A nanobody against a DUF732 domain-containing protein, mutation by mutation

The starting design was a 124-residue nanobody set against the helices and an adjoining loop of a DUF732 domain-containing protein from Geodermatophilaceae. All structures and outcomes described here came from computation, not from experiment.

Target sequence (possibly one domain of the protein): MAACGGEADEEAVQTAPAAEPAEPTEPYDVYLEEMDSAGLTPEVKPDEAVSVAGNTCDNTLPEMREFLTTMQTLYTGTEYDHFLEGRAYFIDAYCPNIRVVYDAATEAVAGVIVPPAGS

Starting nanobody: QVQLQESGGGLVQAGDSLRLSCAASGRTSRIYAMGWFRQAPGKEREFVAGIIWSSGITHYADFVKGRFTISRDNVKNTVYLQMNSLKPEDTAVYYCAARIFAASLARPETYRYWGQGTQVTVSS

Co-folded model of the target and the binder:
């Protein structure tokens, strides 16, 4: 009795479908996990999150700059740094596509010392 | 979480060059900027160079005076520090750091993630 067919079939799907979710599924829980990992206190309360996201995720660059300027009057020094970091985590959780607008606005408002580009 | 690992330190003679590397892994898409700091024995940690990840804009401490260049490789999620014309006073442990929001590149308290450090020793 001889050879068997070679069903080199890799049998079952091995790593395939992992679908998810190895991490929290709700955006607010993702935000909380990041804040906790960073040792920061969340500044957006659970019952405010949808409203804050709705306002933030549609912001244009000028609107975001105006918001950050206003928040700069409310926070100083390290508090403002913590606010900026926490809001970055919130945006990453709720609308990561806006992160580029947020970073640009923060550069304009928070006084990032940008060397003259080889300009 | 972001993990940073430096490499490339060593012992060299004055006038030599070294290139340090810092590989970032983990949730690296959130990184806004990376920087190099150094600490010599008995001294406080001081800023050396920083780079904004997306734009490539750089900033250098005054003592660098054109001798060091920071650069990045977006594919490898790695930042480099090319150090030329090394002097004995450049002897220190060099640390890579990363942060997730815009702020002055020279402020160490704004960097959330830090590597373990790599020793650079420059003998005369």
């Amino acid at each position: 009795m001889a050879a068997c067919g070679g069903e080199a079939d890799e049998e079952a799907v091995q790593t395939a479908p992992a679908a998810e979710p190895a991490e929290p599924t709700e955006p607010y829980d993702v935000y909380l996990e990041e804040m906790d990992s960073a040792g920061l206190t969340p500044e957006v309360k659970p019952d405010e999150a949808v409203s804050v996201a709705g306002n933030t995720c549609d912001n244009t660059l000028p609107e975001m700059r105006e918001f950050l300027t206003t928040m700069q009057t409310l926070y100083t020094g390290t508090e403002y740094d913590h606010f900026l970091e926490g809001r970055a985590y919130f945006i990453d959780a709720y609308c990561p596509n806006i992160r580029v607008v947020y970073d640009a606005a923060t550069e304009a408002v928070a006084g990032v010392i940008v060397p003259p580009a080889g300009s | 979480q972001v993990q940073l690992q430096e490499s490339g330190g060593g012992l060299v003679q004055a006038g030599d060059s070294l290139r340090l590397s810092c590989a970032a892994s983990g949730r690296t898409s959130r990184i806004y900027a990376m920087g190099w700091f150094r600490q010599a024995p008995g001294k406080e940690r001081e800023f050396v160079a920083g780079i904004i990840w997306s734009s490539g804009i750089t900033h250098y401490a005054d003592f660098v005076k054109g001798r060091f260049t920071i650069s990045r490789d977006n594919v490898k999620n790695t930042v480099y520090l090319q150090m030329n014309s090394l002097k004995p006073e450049d002897t220190a442990v060099y640390y890579c750091a990363a942060r997730i929001f815009a702020a002055s590149l020279a402020r160490p308290e704004t960097y959330r993630y830090w590597g373990q450090g790599t020793q650079v020793t420059v003998s005369s």

Residues are numbered sequentially along each chain, without an antibody numbering scheme. The nanobody's CDR1 faced the target's acidic E23, E34, D103 and E107, while CDR2 rested on the target's loop at I113 to P115. CDR3 lay across helical residues from D81 to Y89 and also reached A38, R99, T106 and E107 of the target. This design was the current lead when the trials began.

Trial 1 made the mutation I100T in CDR3. The isoleucine had rested against the target's Y89, with a backbone hydrogen bond to the target's R99. The variant underperformed in silico and was dropped. Threonine kept the backbone bond and hydrogen-bonded to Y89, but nanobody residues R30, I57 and A102 each lost some contact. A polar bond was probably a poor exchange for nonpolar contact with the ring.

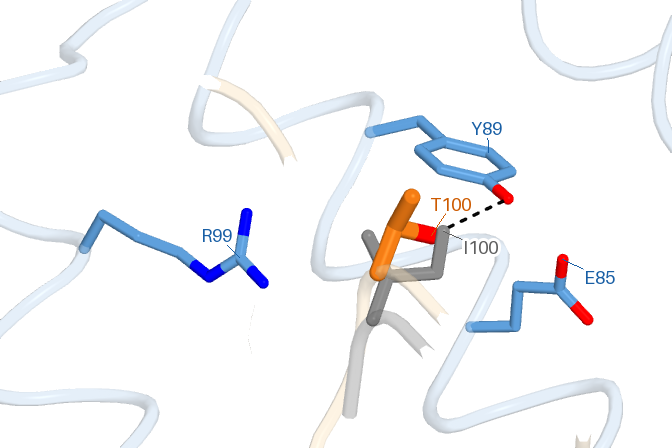
I100T near the target's E85, Y89 and R99, with the old side chain gray, the new one orange and target residues blue. Only one of the repeated predictions is pictured each time, with dashes for its possible hydrogen bonds; the text follows the consensus of the predictions, so the two can differ.

Trial 2 tested T110I in CDR3, where threonine had only grazed the target's D81. It underperformed by a wide margin and was discarded. No reliable binding pose emerged. So faint a contact does not explain this, though the threonine may have helped shape the loop.

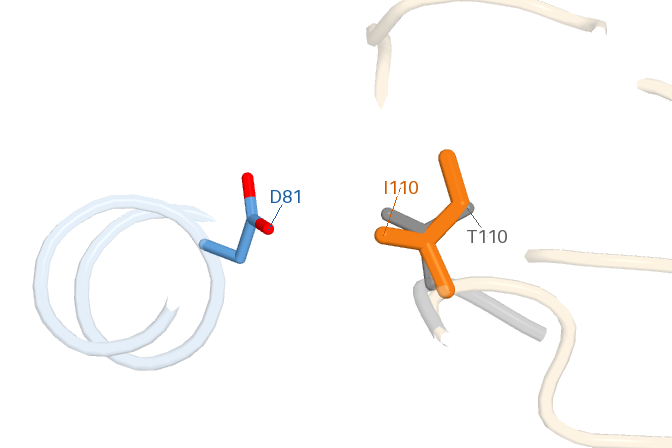
T110I beside the target's D81.

Trial 3 combined R27K and R30E in CDR1. R27 had formed salt bridges with the target's E23 and E34. R30 had leaned on and paired with E34, its backbone bonding to the target's R99. The pair outperformed the starting design in silico and became the current lead. K27 kept the bridge to E34, while E30 retained the backbone bond and met the target's Y89, despite lying near the like-charged E34. Elsewhere, the nanobody's Q1 gained a backbone hydrogen bond to E34, its I57 left P115, and its E109 no longer crowded D81. These small rearrangements may have outweighed the repulsion, but neither mutation can be credited alone.

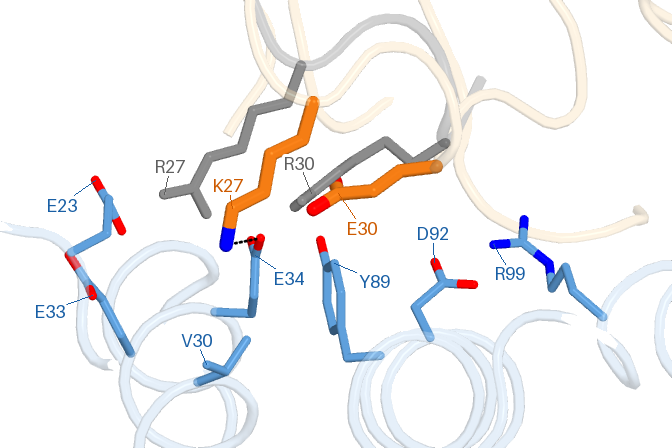
R27K and R30E among the target's E23, E34, Y89 and R99.

Trial 4 introduced Y113F in CDR3, whose tyrosine had lightly brushed the target's E34 and Y89. The variant roughly matched the current lead, which stayed in place. Phenylalanine still skimmed Y89, and the nanobody's I100 gained contact with A88 as its Q1 lost the bond to E34. The hydroxyl seemed to matter little in this background.

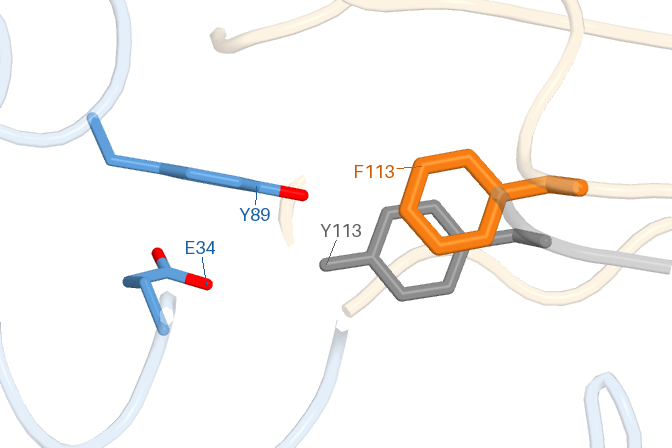
Y113F near the target's E34 and Y89.

In trial 5, K27Y replaced the CDR1 lysine that paired with the target's E34. The design underperformed badly in silico, and lysine was retained. Tyrosine made only glancing contact with E34. Arginine and lysine had both formed a salt bridge here, so this acidic patch probably favors a positive partner.

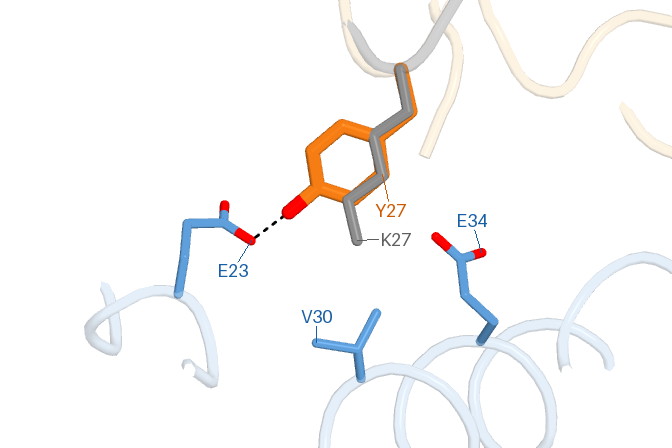
K27Y near the target's E23, V30 and E34.

Trial 6 made F101R in CDR3, where the ring had nestled against the target's D81, L84 and E85. This variant heavily underperformed the current lead and was set aside. It could not be placed on the target with confidence. Arginine might seem suited to the nearby acids, but the site more likely called for a nonpolar face against L84 and the carbon portions of its neighbors.

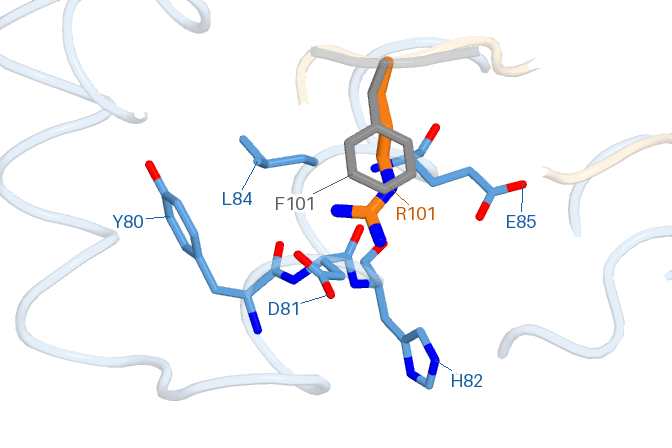
F101R laid onto the earlier design's pose, beside the target's D81, L84 and E85.

Trial 7 tested I100V, shortening the isoleucine that touched the target's Y89 and bonded through its backbone to the target's R99. The result outperformed the current lead in silico and took its place. Valine preserved those contacts and also settled against the target's E85. It has nearly the shape of threonine, so the contrast with trial 1 suggests that this site favors a side chain both compact and nonpolar.

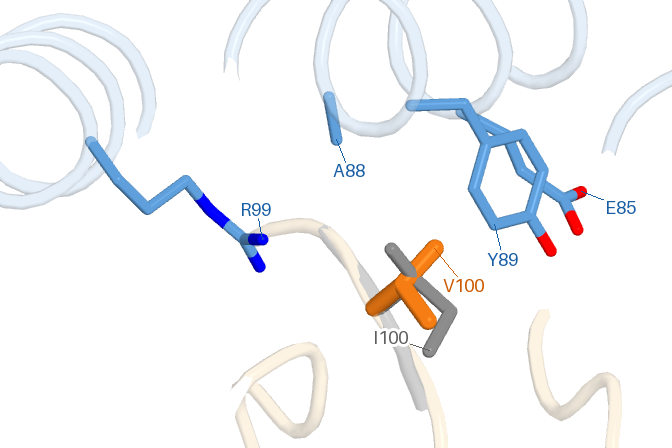
I100V among the target's E85, A88, Y89 and R99.

Trial 8 paired E30H in CDR1 with R112I in CDR3. E30 had sat near the target's like-charged E34 and D92, with its backbone bond to the target's R99. R112 had touched the target's A38 and formed a salt bridge with E85. Together they underperformed severely, and neither was kept. The model found no dependable pose. Losing the salt bridge is a plausible cause, although the histidine could also have contributed.

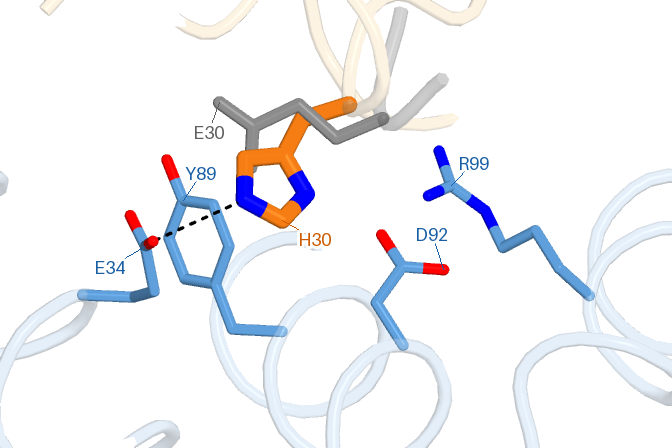
E30H near the target's E34, Y89, D92 and R99.

Trial 9 brought together A102W and R107D in CDR3. The alanine had fitted against the target's T106 and E107, and the arginine had paired with its D81. The double mutant underperformed greatly in silico and was rejected. Its placement was uncertain. Tryptophan may have been too bulky against the helix, and aspartate may have repelled D81, but the trial could not separate these effects.

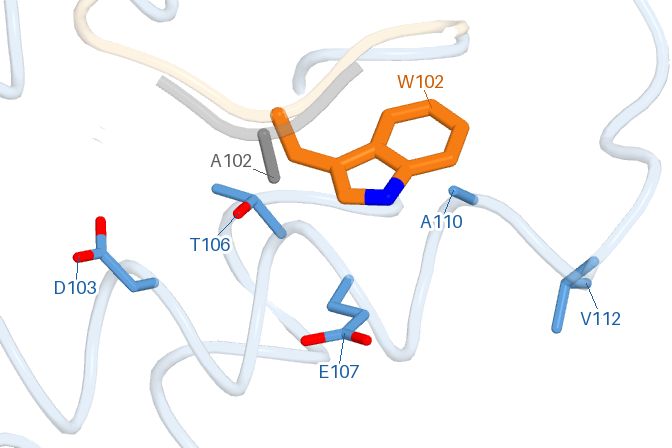
A102W near the target's D103, T106, E107 and V112.

In trial 10, the mutation was S104M, at a CDR3 serine with no lasting target contact. It outperformed the current lead and was carried forward. Methionine lay along the target's loop from G111 to P115, and its backbone hydrogen-bonded to that of G111. The long, flexible side chain probably covered a hydrophobic surface that serine was too small and polar to use.

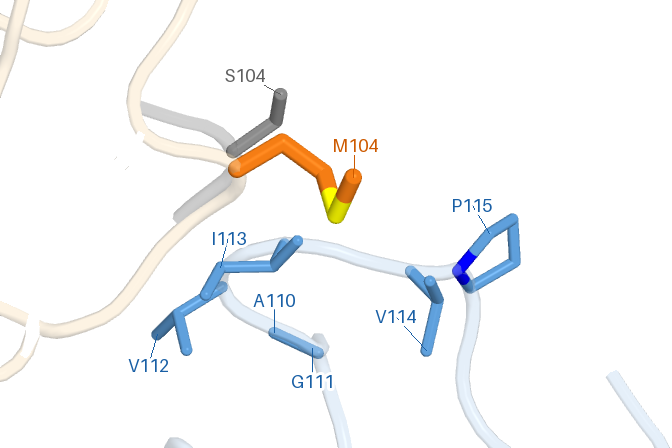
S104M along the target's G111, V112, I113, V114 and P115.

Trial 11 tried F101Y, adding a hydroxyl to the ring that sat on the target's D81, L84 and E85. The variant underperformed sharply in silico, so phenylalanine stayed. Tyrosine touched the same residues, which leaves the loss unexplained by contacts alone. One possibility, consistent with F101R, is that the site accommodates polar groups poorly.

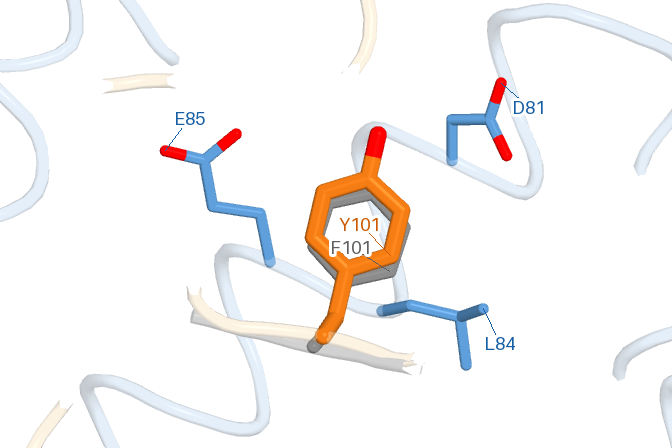
F101Y against the target's D81, L84 and E85.

Trial 12 joined E30V in CDR1 with V100N in CDR3. Both original residues had touched the target's Y89 and made backbone bonds to its R99. E30 had also been near the target's E34, and V100 against its E85. The combination underperformed by a large margin and was abandoned. No trustworthy pose was obtained. Polar asparagine may have repeated threonine's difficulty at position 100, though E30V could share the blame.

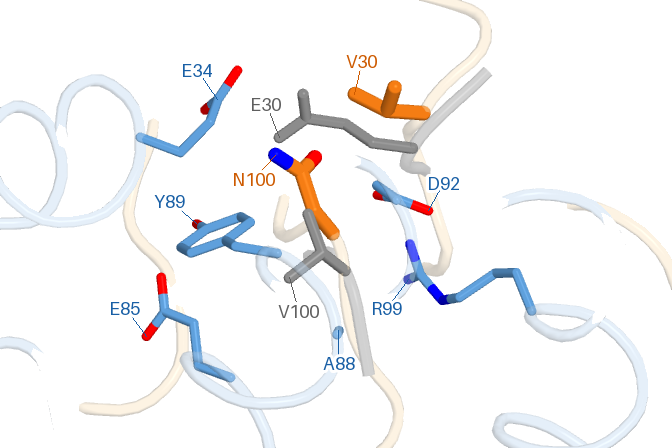
E30V and V100N near the target's E34, E85, Y89 and R99.

Trial 13 made I57Y in CDR2, where isoleucine by then only skimmed the target's I113. It underperformed the current lead and was not adopted. Tyrosine merely brushed the target's V112, so its bulk apparently added little useful contact, though such faint touches do not account for the decline.

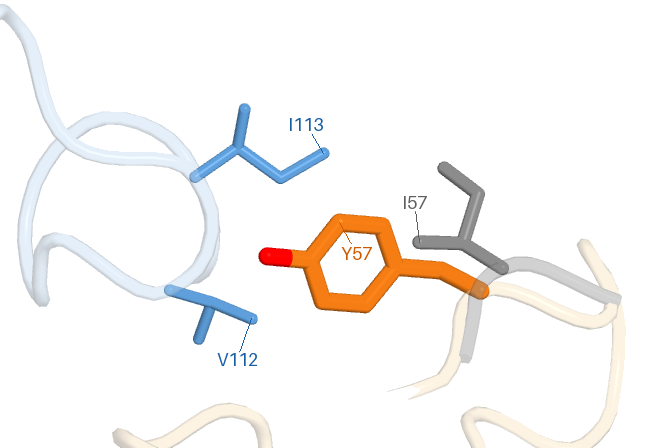
I57Y near the target's V112 and I113.

Trial 14 combined I57T with F101Y, altering both the isoleucine that grazed the target's I113 and the ring on its D81, L84 and E85. In silico, the pair substantially underperformed, leaving the current lead unchanged. T57 had no persistent contact, Y101 kept the ring's partners, and the nanobody's H59 gained contact with V114. F101Y had caused a large drop alone, so it may well have been responsible here too.

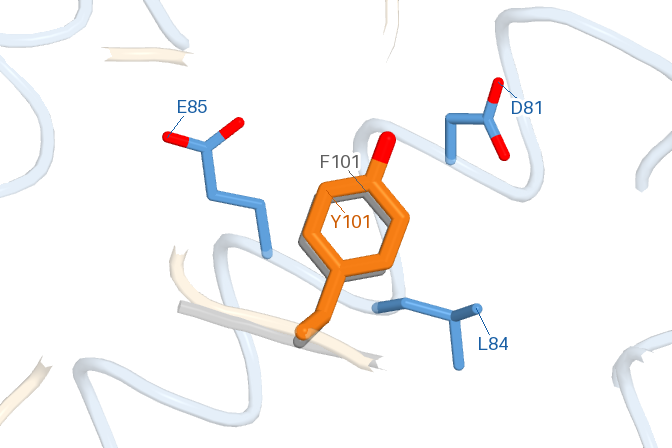
F101Y beside the target's D81, L84 and E85.

Trial 15 made R99K and P108E in the nanobody's CDR3, where neither residue had held a consistent target contact. The variant underperformed markedly and was dropped. The new residues made no stable contact either, yet the nanobody took a different pose. One or both original residues may have supported the loop's conformation.

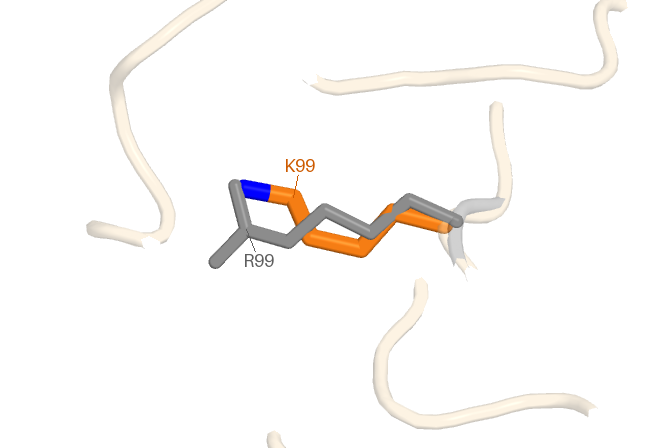
R99K with the old nanobody laid onto the new pose, and no target residue close enough to be drawn.

The best design was the one from trial 10, carrying R27K, R30E, I100V and S104M. It far outperformed the starting design in silico, with a confidently predicted interface.

Final nanobody: QVQLQESGGGLVQAGDSLRLSCAASGKTSEIYAMGWFRQAPGKEREFVAGIIWSSGITHYADFVKGRFTISRDNVKNTVYLQMNSLKPEDTAVYYCAARVFAAMLARPETYRYWGQGTQVTVSS

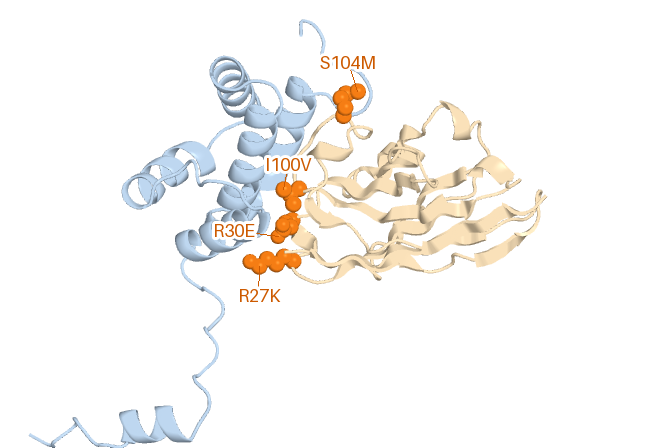
The final complex, with the target pale blue, the nanobody pale orange and side chains that differ from the start as orange spheres.

For this target, the predictions favor a CDR3 with well-fitted nonpolar side chains: compact valine at 100 against the target's E85 and Y89, phenylalanine at 101 against L84, and methionine at 104 along the G111 to P115 loop. In the final model, the nanobody's I52, H59 and L105 also engaged that loop, and the backbones at positions 30 and 100 bonded to the target's R99.

Around this core, the predictions favor a positive residue at 27 facing the target's E34. Arginines at 107 and 112, paired with the target's D81 and E85, and a small residue at 102 also appear worth keeping, though they were only changed in double mutants. The predictions argue against polar groups at 100 or 101, tyrosine at 27 or 57, and assuming that CDR3 residues with little target contact, such as R99, P108 and T110, are free to change.